A binder for this site on a bacterial UBP-type domain-containing protein faces a mixed surface. Aromatic rings and prolines offer nonpolar area to bury, but they lie among charged and polar groups that need new partners when they lose contact with water.

The target sequence is: MSGCSHGATIRSVTPRTIGCEECLEEGQAWFHLRICRECGHVGCCDQSIGKHATAHFHQTGHPIIEGYDPPEGWGWCYVDEVFVELPDQTPQRGPIPRYY

The starting binder is a nanobody: QVQLVESGGGVVQPGRSLRLSCAASGFTSKIYLMGWYRQAPGKQRELVARIKSDGSTTNYADSVKGRFTISRDNSKNTMYLQMNSLKPEDTAVYYCAALWAERGDYAYHYWGQGTQVTVSS

Structure prediction before any mutation:
Amino acid sequence: MSGCSHGATIRSVTPRTIGCEECLEEGQAWFHLRICRECGHVGCCDQSIGKHATAHFHQTGHPIIEGYDPPEGWGWCYVDEVFVELPDQTPQRGPIPRYY
Amino acid sequence: QVQLVESGGGVVQPGRSLRLSCAASGFTSKIYLMGWYRQAPGKQRELVARIKSDGSTTNYADSVKGRFTISRDNSKNTMYLQMNSLKPEDTAVYYCAALWAERGDYAYHYWGQGTQVTVSS
Repeated sequence: MSGCSHGATIRSVTPRTIGCEECLEEGQAWFHLRICRECGHVGCCDQSIGKHATAHFHQTGHPIIEGYDPPEGWGWCYVDEVFVELPDQTPQRGPIPRYY
Repeated sequence: QVQLVESGGGVVQPGRSLRLSCAASGFTSKIYLMGWYRQAPGKQRELVARIKSDGSTTNYADSVKGRFTISRDNSKNTMYLQMNSLKPEDTAVYYCAALWAERGDYAYHYWGQGTQVTVSS
């Protein structure tokens, strides 16, 4: 992947939760979901009030997320601020609750 | 203002063809990826086909491989889905999606309103 030096951090992960981990704990809604390709954290997108995927990056430094709900399967590197190719797509843990 | 407008849906008999179009407008950044998704009643929205803006990568759902072809016309900022040998299980609302990146949010996407495809005798 040109423009990204973090491809080696990409792992096969298991989604930790069926939706945004932090939103589920607090009873918040999300629009879309991302999954961390280092640890399996599922967090809401930056259009959501919680912005939990980005918050997770700031807390952990894990660089690569994958689009988890449709349109899914794309990768993004927070550090290099570019899309990245992923070697596979993470299956959903189960039916995602319908939220915004 | 970003818009995605699908067209080309309709009611057809099994074995026939349809061509869907998705016209994109109002984008200020380069679209990274576009795709077709479909949703049948009572089911989740599923990928049908997707294509990168440079045409370098396409992906198809197994159920449509060999029958459907995705393409782009970059001069018109329009994506197409040629659907041949249509089957009743292809009946669904078909949605266009586009993905891009902007400052302050690493990835944005937008959905069109959908176009109905019904395959029945």

All structures and binding outcomes here come from computation, and none from measurement. Residues are numbered sequentially along each chain, without an antibody numbering scheme.

At the start, the binder's framework residues Tyr37 and Trp111 cover target Pro70 and Pro71. CDR1 touches target Phe83, CDR2 reaches Glu72 and Glu85, and CDR3 spreads from the target's aromatic rings to its His32 and Asp46. Each mutant is compared with its parent, the best design so far.

Following Tyr106 to His and Tyr108 to Arg, both in CDR3, predicted affinity increases greatly. His106 rests against target Asp46 as the tyrosine did, while Arg108 lies against target Gln47, which Tyr108 only grazed. Binder Arg50 also gains a salt bridge to target Glu72, and binder His109 a hydrogen bond to target Arg34, though a few other contacts lapse. Added positive charge may suit the neighborhood of Asp46, but neither mutation can be credited alone. Both are carried forward.

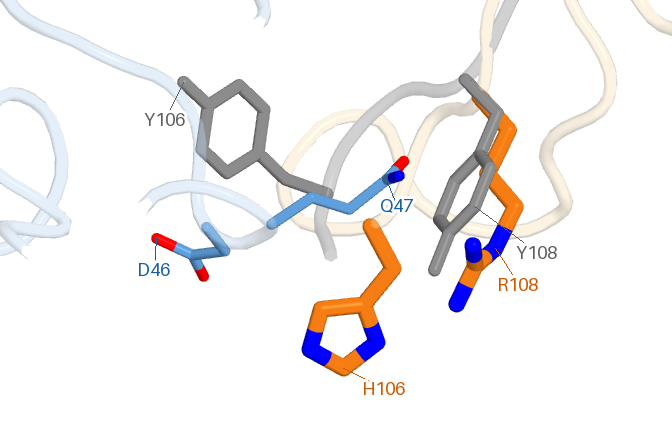
Tyr106 to His and Tyr108 to Arg beside target Asp46 and Gln47, with the old binder laid onto the new pose, old side chains gray, new ones orange and target residues blue. Dashes in these pictures mark polar contacts in a single prediction; the description keeps to bonds found in a majority of the models.

Once Leu33 to Phe and Arg108 to Lys are introduced, the binder is predicted to bind far more loosely. In the parent, Leu33 of CDR1 sits against target Trp74 and Arg108 against target Gln47. The mutant has no reliable bound structure, so crowding by the larger ring is only a possibility.

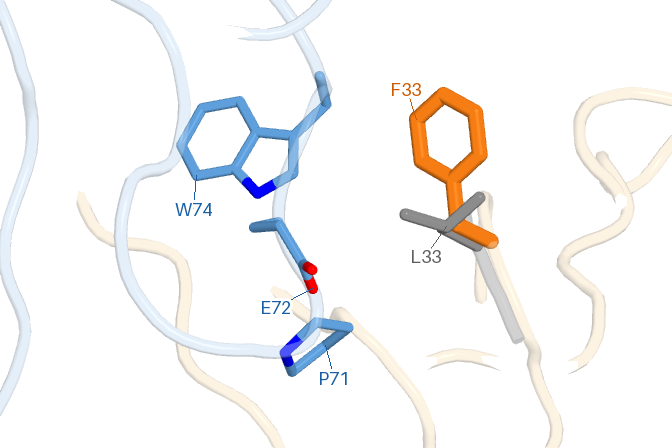
Leu33 to Phe, laid onto the parent's pose, near target Pro71, Glu72 and Trp74.

Ala107 to Met with Arg108 to Tyr makes predicted binding much weaker. The parent's Ala107 touches target Trp74 while its backbone hydrogen-bonds to target Arg34. Methionine may be too long for that space, and tyrosine removes the charge beside target Gln47, but the mutant cannot be placed well enough to check either idea.

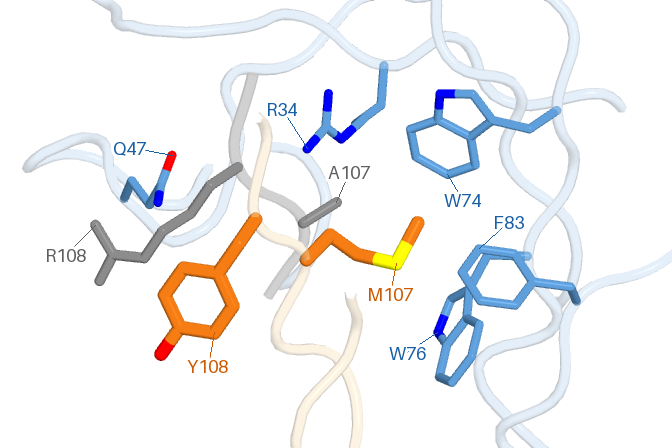
Ala107 to Met and Arg108 to Tyr among target Arg34, Gln47, Trp74, Trp76 and Phe83.

Upon mutation of Leu99 to Glu and His109 to Met, the complex is expected to form far less readily. In the parent's CDR3, Leu99 covers target Pro71 and Trp74, and His109 hydrogen-bonds to target His32, Arg34 and the Pro70 backbone. No dependable pose emerges. Burying a carboxylate and removing a polar ring could each be costly.

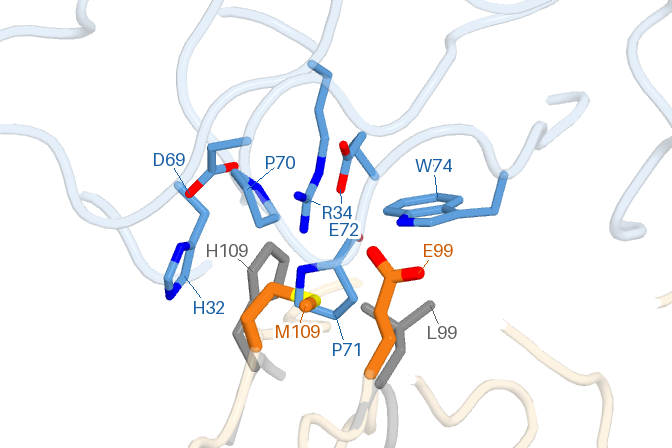
Leu99 to Glu and His109 to Met, laid onto the parent's pose, near target His32, Arg34, Pro71 and Trp74.

With Arg50 to Lys in CDR2 and Ala101 to Gly in CDR3, the binder is predicted to hold the target more firmly. Lys50 keeps the hydrogen bonds to target Gln89 and the Glu72 backbone but gives up the salt bridge. Residue 101 only brushes target Phe83, before and after. Further along, the backbones of binder Gly104 and Asp105 gain hydrogen bonds to target Arg34 and Asp46, respectively, and binder Leu99 trades target Pro71 for Phe83. Glycine may let the loop settle differently, although its effect is not isolated. This mutant becomes the parent.

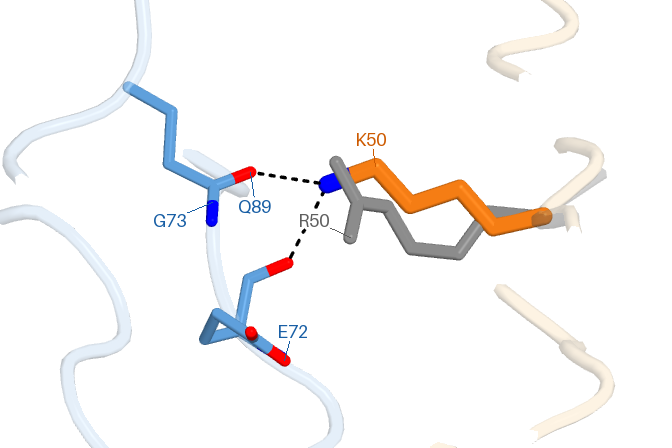
Arg50 to Lys beside target Glu72, Gly73 and Gln89.

In this model, Tyr32 to Phe with Gly104 to Asn appears to leave the binder far worse at binding. The parent's Tyr32, in CDR1, leans on target Phe83, and its Gly104 backbone bonds to target Arg34. The mutant's placement is uncertain. Phenylalanine preserves the ring, whereas asparagine adds a side chain where the loop may need glycine's freedom.

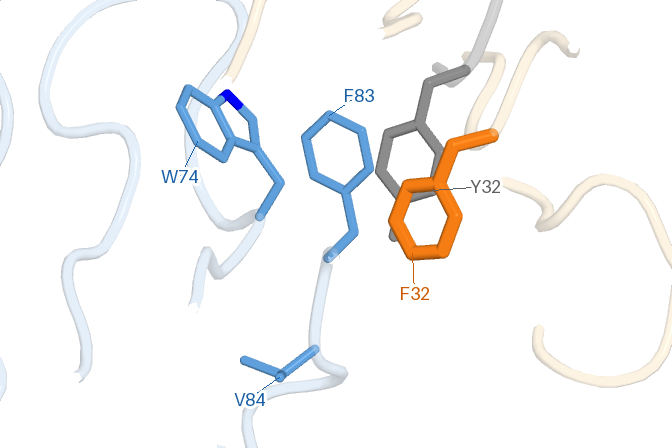
Tyr32 to Phe near target Trp74, Phe83 and Val84.

Following Leu33 to Trp and Lys50 to Ser, computed affinity decreases sharply. Trp33 meets target Pro71 instead of Trp74, suggesting that the large ring cannot occupy leucine's place. Ser50 makes no lasting contact, and is probably too short to reach target Gln89 and the Glu72 backbone.

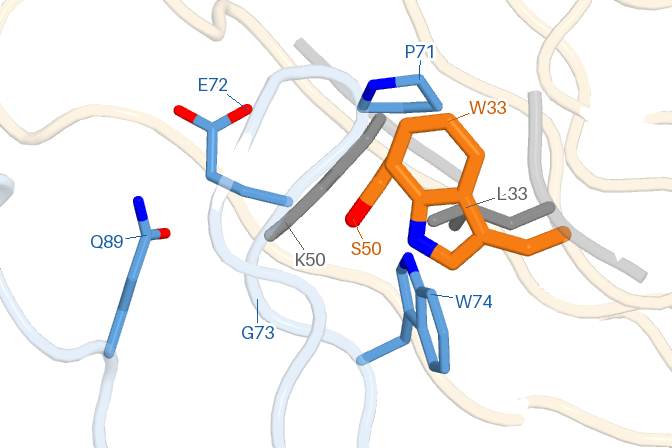
Leu33 to Trp and Lys50 to Ser with target Pro71, Glu72, Trp74 and Gln89.

Once Lys50 to Arg and His109 to Met are introduced, the modelled binder binds much more loosely. Arg50 keeps the bond to the target's Glu72 backbone but not to Gln89. Met109 merely grazes target Pro70 and replaces none of histidine's hydrogen bonds. Binder Leu33 and Tyr37 also lose contacts, so the disturbance seems to spread.

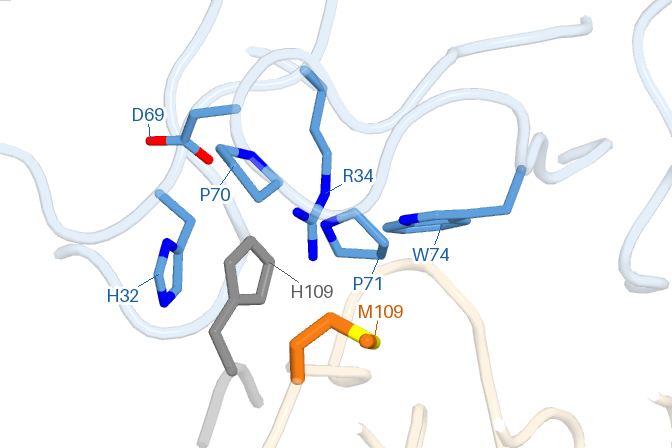
His109 to Met among target His32, Arg34, Asp69, Pro70 and Pro71.

Gly104 to Gln with Ala107 to Tyr makes predicted binding far weaker. Both small parent residues present their backbones to target Arg34. Bulky replacements plausibly prevent this close approach, though there is no trustworthy mutant structure to show it.

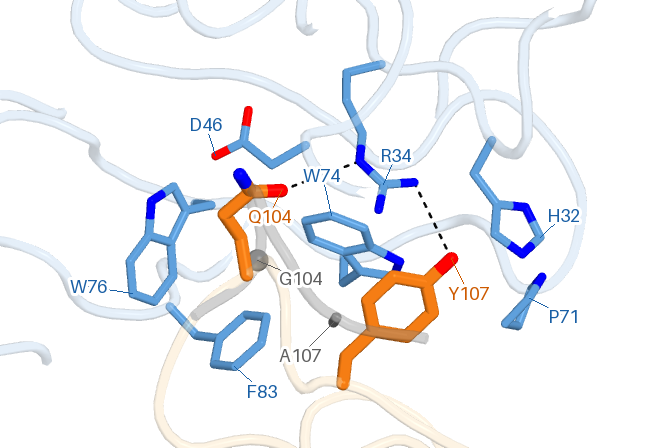
Gly104 to Gln and Ala107 to Tyr near target Arg34, Asp46, Trp74 and Trp76.

Upon mutation of Arg103 to Lys and Gly104 to Ser, the complex is predicted to form much less readily. Arg103 in CDR3 lies on target Trp76 and forms a salt bridge with Glu81, whereas Lys103 scarcely reaches that glutamate. Ser104 loses the bond to target Arg34, and binder Asp105 its backbone bond to target Asp46. New packing against the target's aromatic rings by binder His106 and Ala107 apparently fails to compensate.

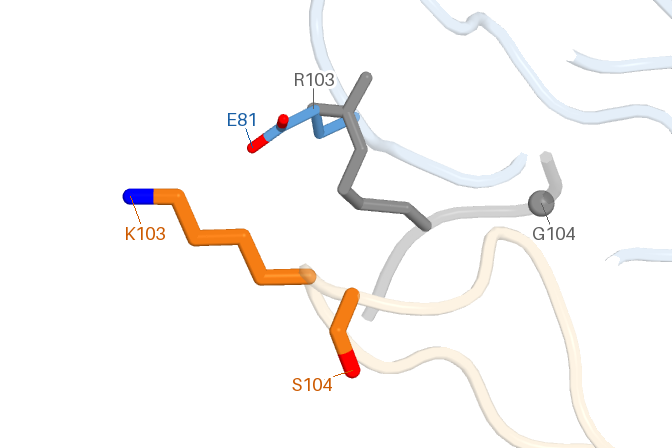
Arg103 to Lys and Gly104 to Ser near target Glu81, with the old binder laid onto the new pose.

With Glu102 to Met and His109 to Tyr, the binder is expected to hold the target far less firmly. Residue 102 remains at the fringe of target Trp76 and Phe83. Tyr109 still hydrogen-bonds to target Arg34, but exchanges the bonds to His32 and the Pro70 backbone for bonds to Trp74 and the Pro71 backbone. Binder Arg108 loses its hydrogen bond to target Gln47. These contacts do not readily explain so large a decline.

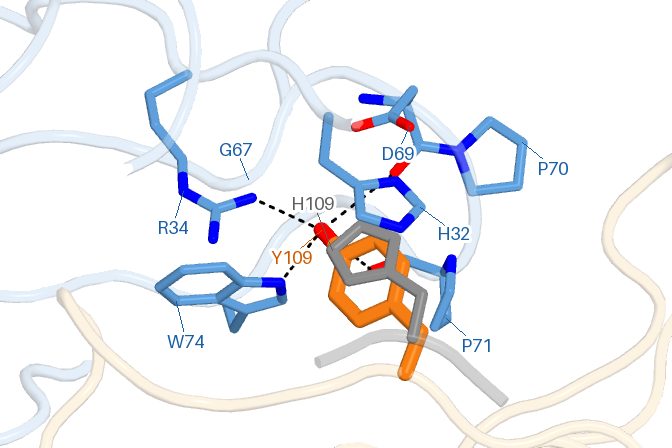
His109 to Tyr among target His32, Arg34, Pro70, Pro71 and Trp74.

In this model, Lys52 to Tyr with His109 to Met appears to leave the binder worse at binding. Tyr52 in CDR2 still touches target Glu85 but cannot form lysine's salt bridge. Met109 abandons histidine's partners for target Glu72, while binder Tyr37 loses its hydrogen bond to that residue and its packing on the target prolines. Either mutation could contribute.

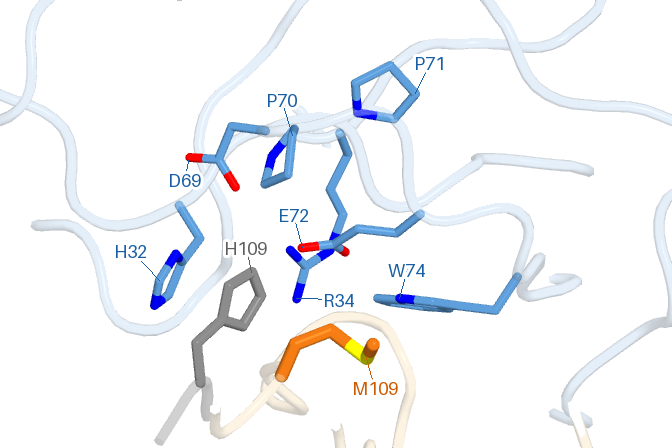
His109 to Met with target His32, Arg34, Pro70, Pro71 and Glu72.

Following Tyr32 to Met and Arg103 to Gln, predicted affinity falls steeply. The mutations remove the ring that meets target Phe83 and the charge that pairs with target Glu81. Both losses may matter, but the mutant's own contacts cannot be assigned with confidence.

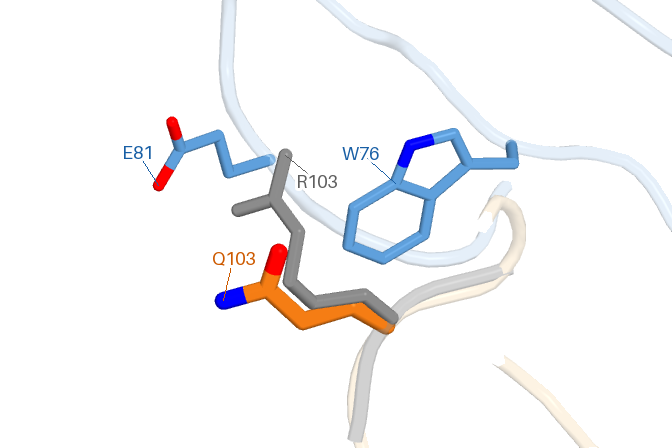
Arg103 to Gln beside target Trp76 and Glu81.

Once Tyr32 to His and Gly101 to Lys are introduced, the binder is predicted to bind far more loosely. In the parent both positions adjoin target Phe83, the tyrosine closely and the glycine marginally. No clear bound arrangement is found. A more polar ring and a long charged chain may be poor neighbors for this nonpolar patch.

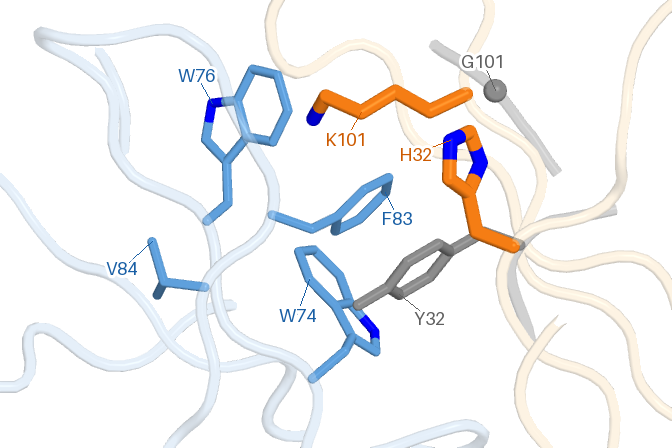
Tyr32 to His and Gly101 to Lys near target Trp74, Trp76, Phe83 and Val84.

Leu33 to Tyr with Asp105 to Tyr makes computed binding much weaker. Tyr105 removes a like-charge pairing with target Asp46, keeps the backbone bond and adds contact with target Trp76. Tyr33 touches target Pro71 as well as Trp74. However, binder Lys50 loses its hydrogen bonds and binder Tyr37 leaves target Pro70, suggesting that the extra bulk gains local contacts at the expense of others.

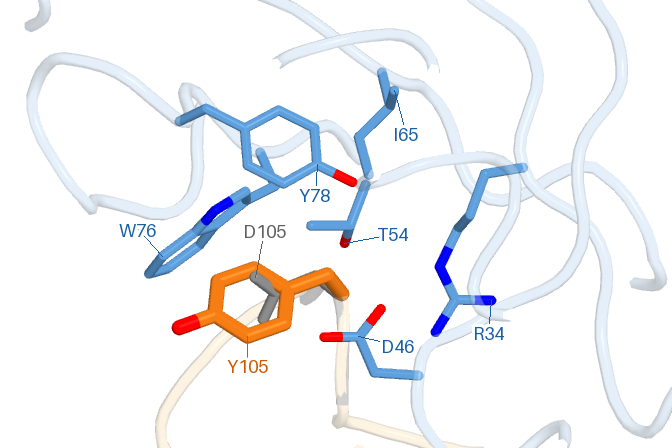
Asp105 to Tyr among target Arg34, Asp46, Trp76 and Tyr78.

Upon mutation of Arg103 to Gln and Arg108 to Lys, the modelled complex forms far less readily. Gln103 stays on target Trp76 without the Glu81 salt bridge, and Lys108 stays on target Gln47 without the hydrogen bond. The backbones of binder His106 and Ala107 also release target Gln47 and Arg34. Packing alone seems insufficient to anchor this loop.

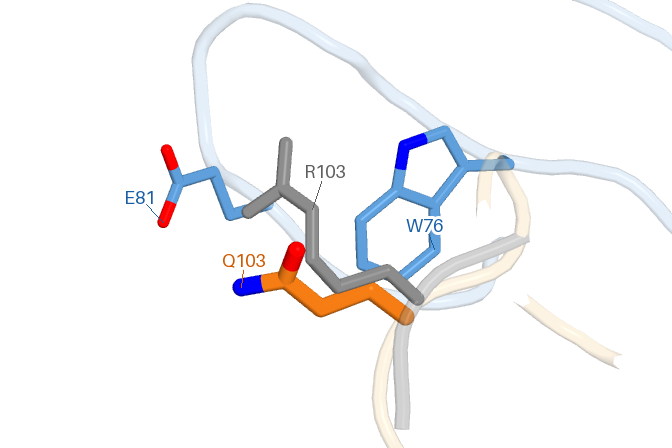
Arg103 to Gln with target Trp76 and Glu81.

With Tyr32 to Phe and His109 to Gln, the binder is predicted to hold the target less firmly. Phe32 retains contact with target Phe83, and Gln109 reproduces histidine's hydrogen bonds to target His32, Arg34 and the Pro70 backbone. The cost may lie elsewhere in CDR3, where Gly104 and Asp105 lose their backbone bonds to the target.

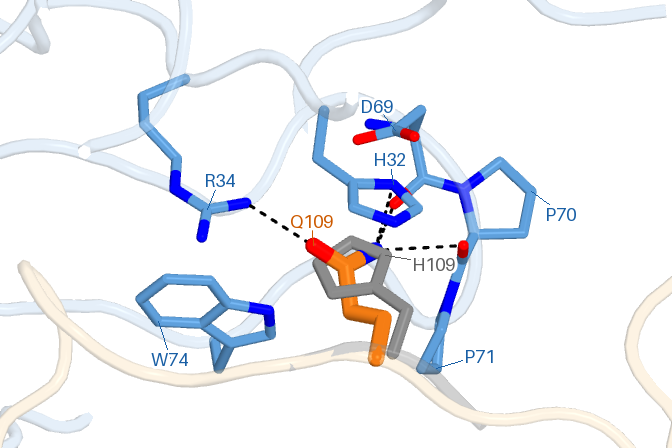
His109 to Gln among target His32, Arg34, Asp69, Pro70 and Pro71.

In this model, Ala97 to Asp with Arg103 to Val appears to leave the binder much worse at binding. Ala97, at the base of CDR3, touches target Pro71, where a carboxylate would probably be poorly solvated. Valine cannot replace arginine's salt bridge to target Glu81. Both arguments rest on the parent, since the mutant yields no credible pose.

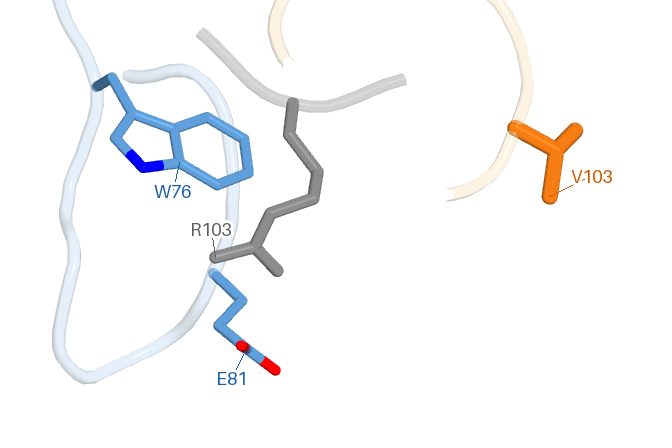
Arg103 to Val, laid onto the parent's pose, beside target Trp76 and Glu81.

The best design of the series carries Arg50 to Lys, Ala101 to Gly, Tyr106 to His and Tyr108 to Arg. It is predicted to bind far better than the start, and its interface is modelled with moderate confidence.

Its sequence is: QVQLVESGGGVVQPGRSLRLSCAASGFTSKIYLMGWYRQAPGKQRELVAKIKSDGSTTNYADSVKGRFTISRDNSKNTMYLQMNSLKPEDTAVYYCAALWGERGDHARHYWGQGTQVTVSS

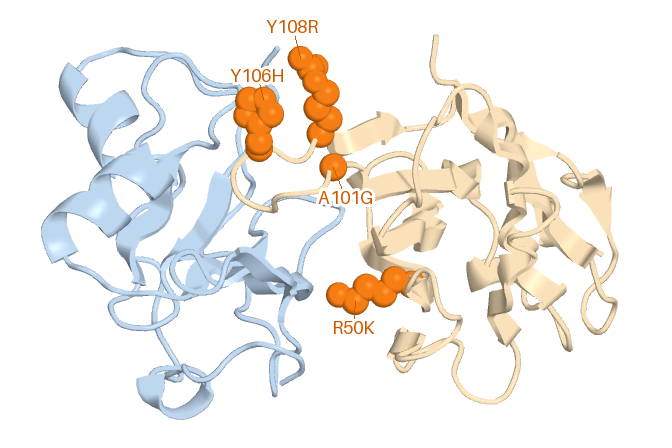
The whole final complex, with the target pale blue, the binder pale orange and side chains that differ from the start as orange spheres.

Against this target, the predictions favor closely fitted nonpolar contacts alongside a network of hydrogen bonds. Binder Tyr37, Ala97 and Trp111 cover the target's Pro70 and Pro71, while leucines at binder positions 33 and 99 and an aromatic ring at 32 cover its Trp74 and Phe83. Histidine is preferred at 109, where it links target His32, Arg34 and the Pro70 backbone.

Around these, the favored binder places long basic side chains: Lys50 at target Gln89 and the Glu72 backbone, Lys52 at Glu85, Arg103 at Glu81 and Arg108 at Gln47. Its CDR3 keeps small residues at 101, 104 and 107 and histidine at 106, and brings its backbone against target Arg34, Asp46 and Gln47.

The predictions disfavor large rings at 33, added bulk at the small CDR3 positions, acids against the target prolines, and replacement of either interface arginine, even by lysine. Because the mutations come in pairs, each single-position preference remains an inference.